The starting design was a 123-residue nanobody (VHH) that sat with all three CDR loops against the helices of a bacterial type II toxin-antitoxin system RelE/ParE family toxin. Every structure and outcome described here came from computation, with no affinity measured.

Target: MRTPTFTTRARRDLAEDHAYIEAENPLAADRFALDIFNKIESIAALGLSGVSRSGYGAGLRSIAYRERVIFFRVDENELTVLRVLHGHQDISANDFKQEEN

Starting nanobody: EVQLLESGGGEVQPGGSLRLSCAASGFIIEVSLVSWYRQAPGKQREWVSTIMGKGPIEYAESVKGRFTISRDNAKNTLYLQMSSLRAEDTAVYYCAKFRLDSNPYNPDEVQYWGQGTLVTVKP

Residues are numbered sequentially along each chain, without an antibody scheme. In CDR1, I28 touched target D30 and made a backbone hydrogen bond to it, E30 lay against target L34, and V31 covered target A33, L34 and F37. In CDR2, M52 leaned on target R11 and K54 formed a salt bridge with target E41. In CDR3, L100 met target L14 and A15, D101 also met A15, and both L100 and S102 made backbone hydrogen bonds to target R11.

## Candidate 1: E30L

E30L left predicted binding essentially unchanged. Leucine rested on target L34 as glutamate had, suggesting that the carbon portion of glutamate already served this hydrophobic contact. The starting design remained the current lead.

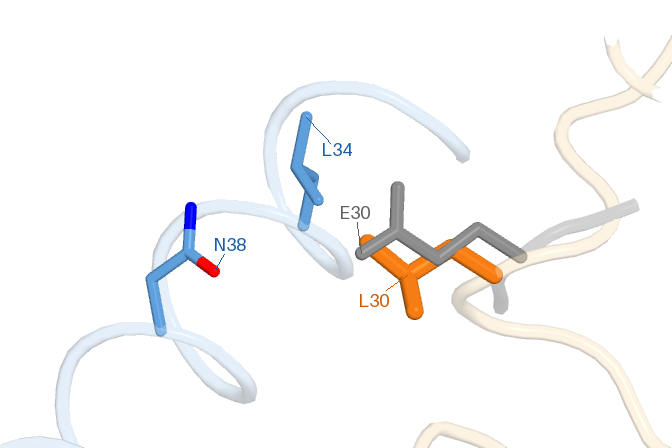
E30L beside target L34 and N38, with the old side chain gray, the new one orange and target residues blue. Only one of the repeated predictions is pictured each time, with dashes for its possible hydrogen bonds; only those that persist from model to model count as bonds in the text.

## Candidate 2: F27Y+E30D+K54E+D101S

F27Y+E30D+K54E+D101S brought a predicted loss, with no reliable placement of the nanobody. K54E put an acid where lysine had paired with target E41, so repulsion was plausible. However, the other replaced residues had grazed target D30 or touched target L34 and A15, and no single change could be blamed.

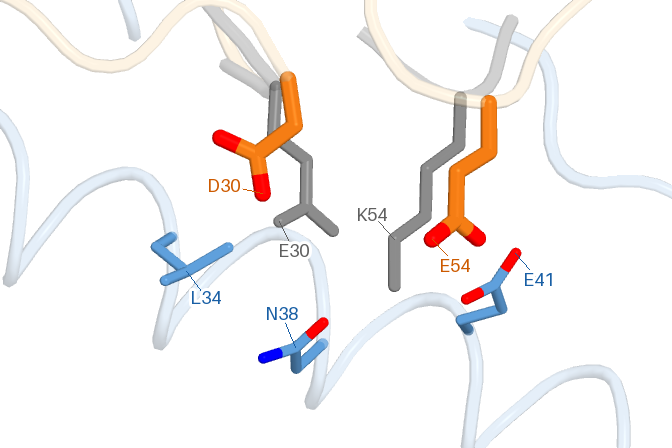
K54E and E30D laid onto the earlier pose, with target L34, N38 and E41.

## Candidate 3: K54N

K54N was predicted to diminish binding, and its pose was uncertain. Short, neutral asparagine probably replaced neither the packing nor the salt bridge that lysine had made with target E41, and offered little in exchange.

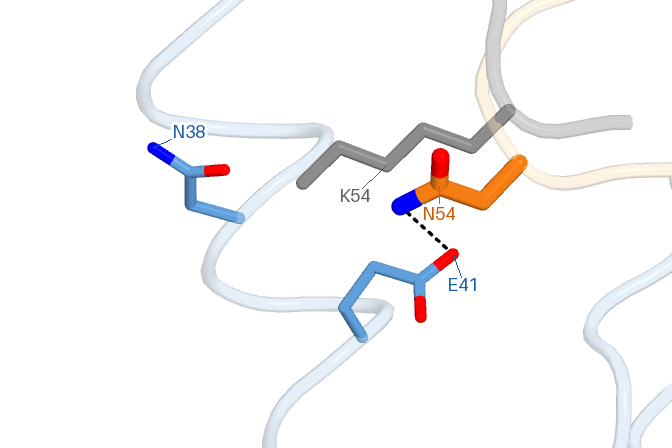
K54N near target N38 and E41.

## Candidate 4: I28P

A predicted loss followed I28P. No dependable complex emerged, but proline lacks an amide hydrogen and restricts loop shape, so it may have disrupted the backbone hydrogen bond to target D30.

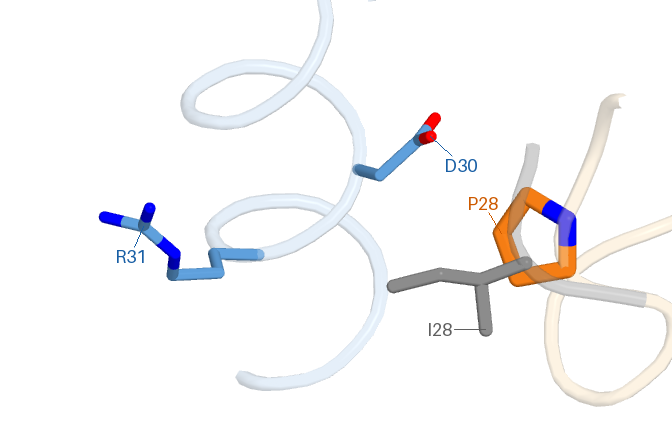
I28P with target D30 and R31.

## Candidate 5: I28R

I28R was neutral for predicted binding and was not kept. Despite its very different chemistry, arginine preserved both the packing and the backbone hydrogen bond at target D30. The position evidently did not require a hydrophobic residue.

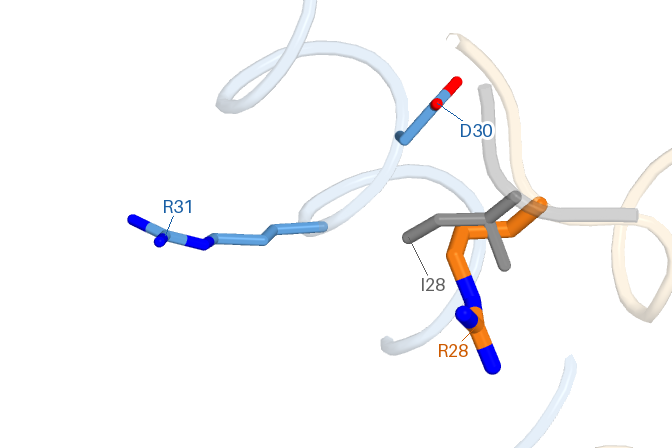
I28R alongside target D30 and R31.

## Candidate 6: V31Y

V31Y gave a predicted loss. Valine had fitted against target A33, L34 and F37, whereas the tyrosine variant found no convincing fit. The large ring was probably too bulky for a position so close to the helix.

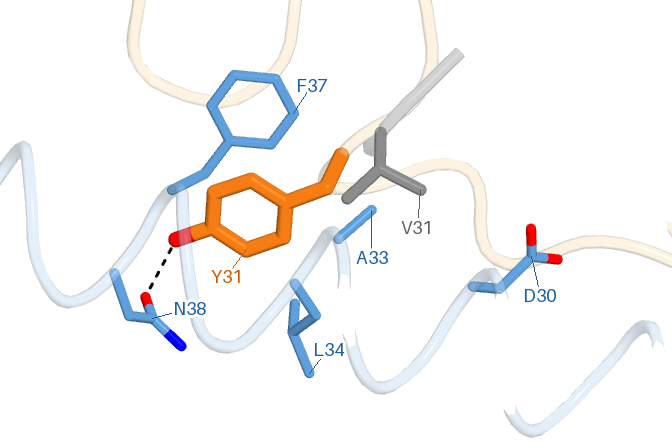
V31Y among target D30, A33, L34, F37 and N38.

## Candidate 7: P107E

With P107E, predicted binding held level. Neither residue made lasting contact with the target from this part of CDR3, consistent with a position outside the interface. The starting design was still the current lead.

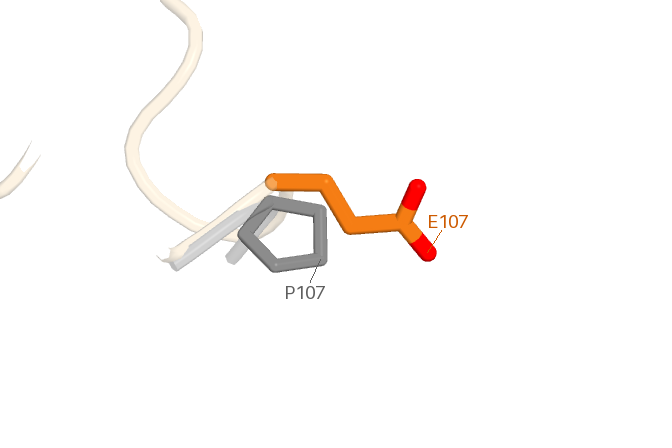
P107E, with no target residue near enough to draw.

## Candidate 8: D101G

D101G was predicted to boost binding and became the current lead. Aspartate had pressed against target A15, which glycine only brushed, and the pose shifted. Binder I28 gained packing with target L27, V31 with target D30, and K54 with target F37. Meanwhile, binder M52, K54 and L100 stopped packing against target R11, E41 and L14, respectively. Removing a side chain, or loosening the loop, may have let the nanobody settle more favorably.

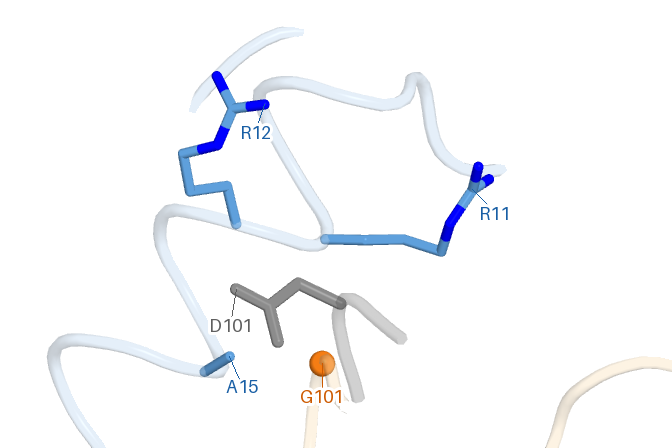
D101G near target R11, R12 and A15.

## Candidate 9: I28N+V31K+K54L+L100I

I28N+V31K+K54L+L100I produced a large predicted loss and no trustworthy pose. V31K brought charge to the hydrophobic patch around target L34, while I28N shortened a side chain lying along target L27, D30 and R31. K54L removed the salt-bridge partner of target E41, and L100I altered branching beside target A15 and H18. Their effects could not be separated.

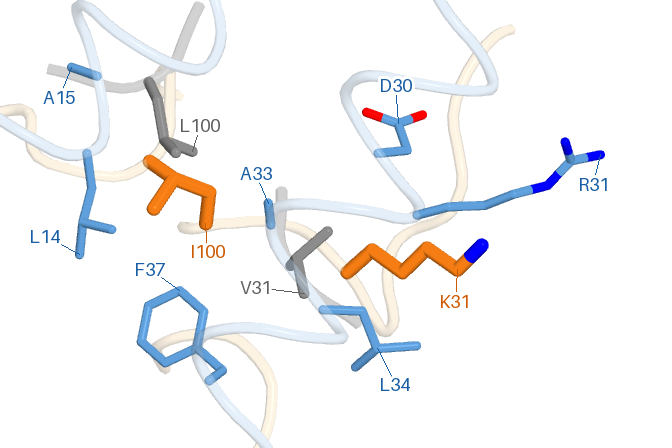
L100I and V31K with target L14, A15, D30, R31, A33, L34 and F37.

## Candidate 10: E30R

E30R was predicted to diminish binding sharply. Glutamate had simply rested on target L34, and the arginine variant could not be placed with confidence. The contacts did not explain so large an effect.

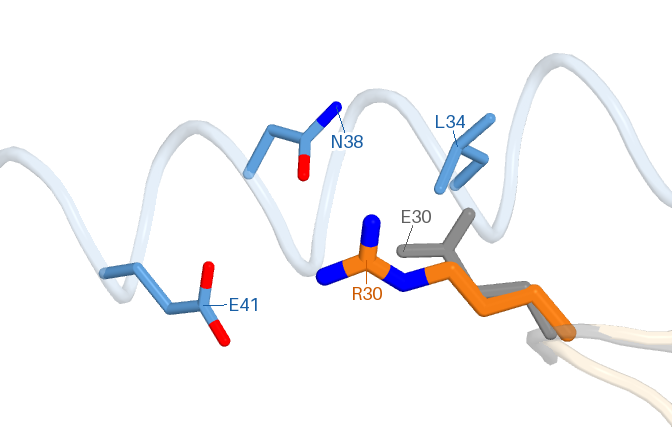
E30R beside target L34, N38 and E41.

## Candidate 11: K54F

K54F delivered a large predicted gain and joined D101G in the current lead. Lysine had touched target F37, hydrogen-bonded to target N38 and paired with target E41. Phenylalanine gave up the polar interactions and nestled among target F6, L14, A33 and F37. Burying a ring in this hydrophobic cluster apparently outweighed the salt bridge, a compensation that asparagine had been unable to offer.

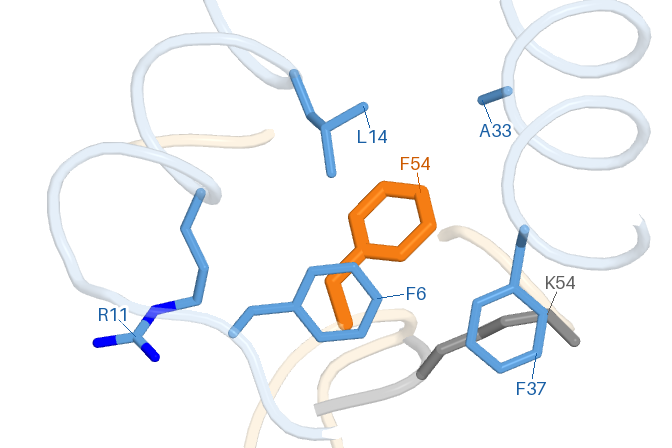
K54F, with the old binder laid onto the new pose, among target F6, R11, L14, A33 and F37.

## Candidate 12: R99K

R99K made no appreciable difference to predicted binding and was set aside. Both positive side chains merely skimmed target E22. Having an opposite charge nearby did not ensure a salt bridge.

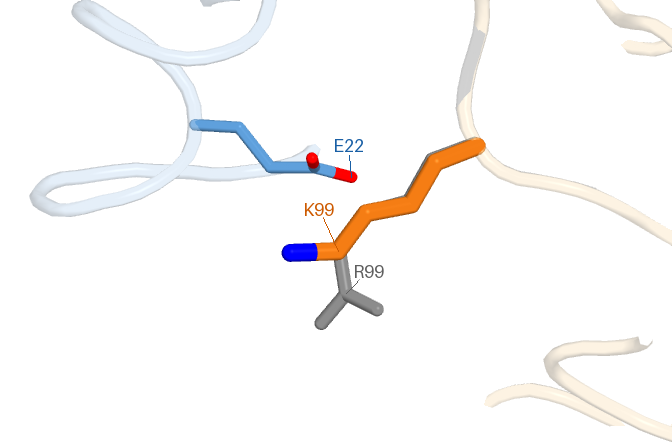
R99K near target E22.

## Candidate 13: I28L

I28L resulted in a predicted loss. Leucine kept the backbone hydrogen bond and the contacts with target D30 and R31, but lost isoleucine's contacts with target L27 and L34. Moving the branch point probably spoiled the fit in this pose, even though size and hydrophobicity were conserved.

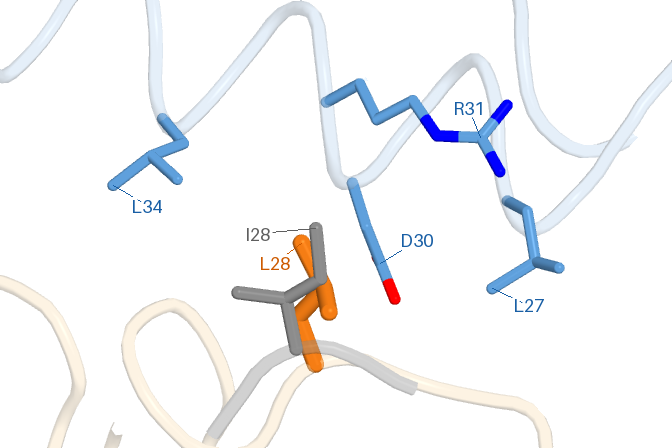
I28L against target L27, D30, R31 and L34.

## Candidate 14: E30R

E30R, now tried alongside F54, left predicted binding about the same and was not carried forward. Arginine retained target L34, reached target F37 and formed a salt bridge with target E41, while binder I28 lost contact with target R31. The contrast with Candidate 10 showed the importance of context: replacing binder K54 may have freed E41 and removed a competing positive charge.

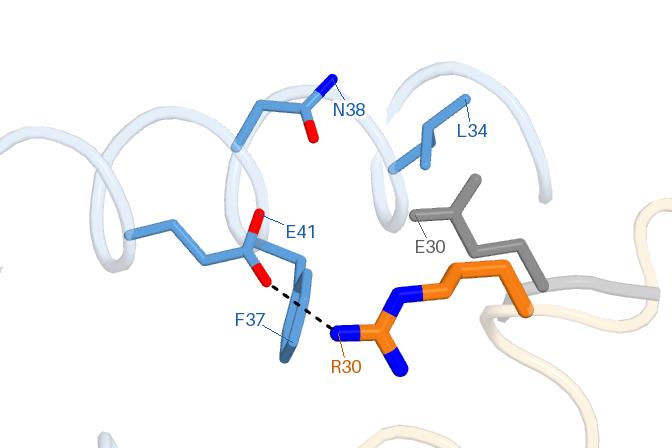
E30R with target L34, F37, N38 and E41.

## Candidate 15: F54W

F54W yielded neither a predicted gain nor a loss, so phenylalanine stayed. Tryptophan kept target F6, L14 and F37 and exchanged target A33 for R11. The site seemed to accept either aromatic residue without rewarding extra size.

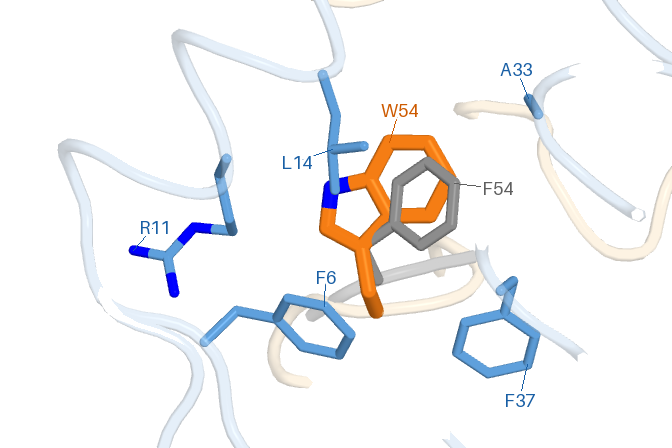
F54W among target F6, R11, L14, A33 and F37.

## Candidate 16: M52E+G53Q+G55R+R99H

M52E+G53Q+G55R+R99H was predicted to boost binding greatly and became the current lead. The old residues had made at most glancing contact. Now binder E52 formed a salt bridge with target R11, Q53 lay on target F37 and hydrogen-bonded to target E41, and H99 hydrogen-bonded to target E22. Binder R55 hydrogen-bonded to the backbone of target F6 and touched both F6 and R11, despite the latter's like charge.

Binder F54 also gained target P4 and T5 and a backbone-to-backbone hydrogen bond with target F6, while binder I28 lost target R31. Engaging the target's strand and adding polar partners probably helped, but no replacement was tested alone.

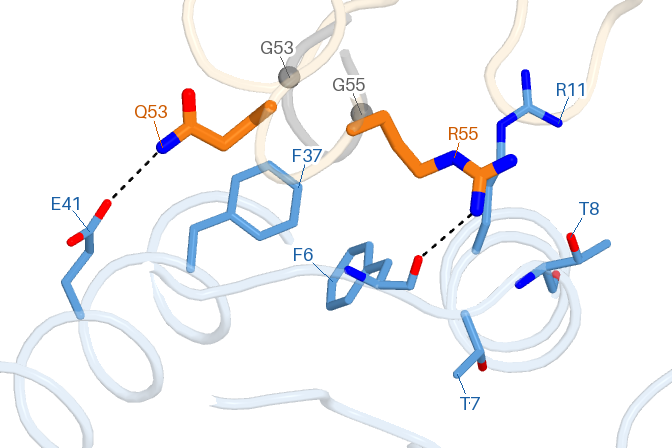
G55R and G53Q with target F6, T7, T8, R11, F37 and E41.

## Candidate 17: I28D

I28D led to a predicted loss and was dropped. Both the packing and the backbone hydrogen bond at target D30 persisted, so lost contacts did not account for it. Repulsion between the neighboring aspartates was a plausible cause.

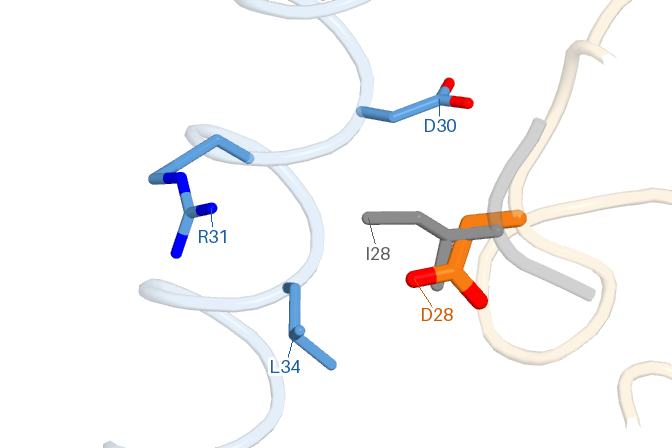
I28D near target D30, R31 and L34.

## The resulting design

Candidate 16 was the best overall, carrying M52E+G53Q+K54F+G55R+R99H+D101G. It showed a large predicted gain over the start and a confidently modelled interface.

Final nanobody: EVQLLESGGGEVQPGGSLRLSCAASGFIIEVSLVSWYRQAPGKQREWVSTIEQFRPIEYAESVKGRFTISRDNAKNTLYLQMSSLRAEDTAVYYCAKFHLGSNPYNPDEVQYWGQGTLVTVKP

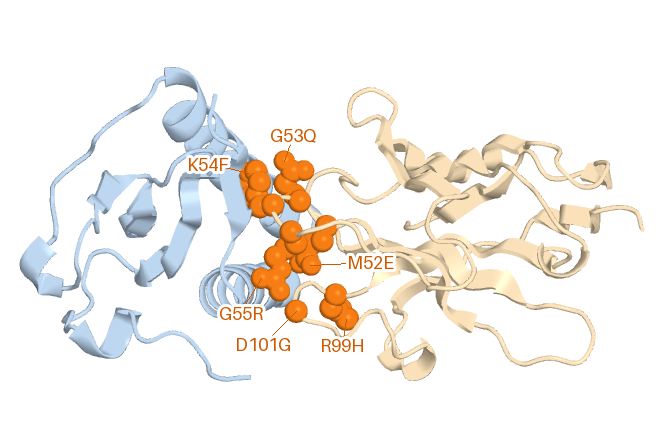
The final complex, with the target pale blue, the binder pale orange and side chains that differ from the start as orange spheres.

## What the predictions favored

In CDR2, the predictions favored an aromatic residue at binder position 54, with phenylalanine ending up between the target's strand (P4, T5, F6) and helix (F37, I40, E41). Around it, they favored a polar set, supported only as a group: binder E52 facing target R11, Q53 facing target E41, R55 at the target F6 backbone and, from CDR3, H99 facing target E22. Elsewhere in CDR3, glycine was preferred to aspartate at 101, with L100 against target A15 and H18 and S102 bonded to target R11.

In CDR1, they favored keeping compact, hydrophobic V31 on target A33, L34 and F37, and I28 with its backbone bond to target D30, although arginine was tolerated at 28 in the starting design. Binder position 30 accepted leucine, but arginine only once F54 was present. The single replacements to avoid were proline, leucine or aspartate at binder position 28, bulky tyrosine at 31, short polar asparagine at 54, and arginine at 30 while lysine occupied 54.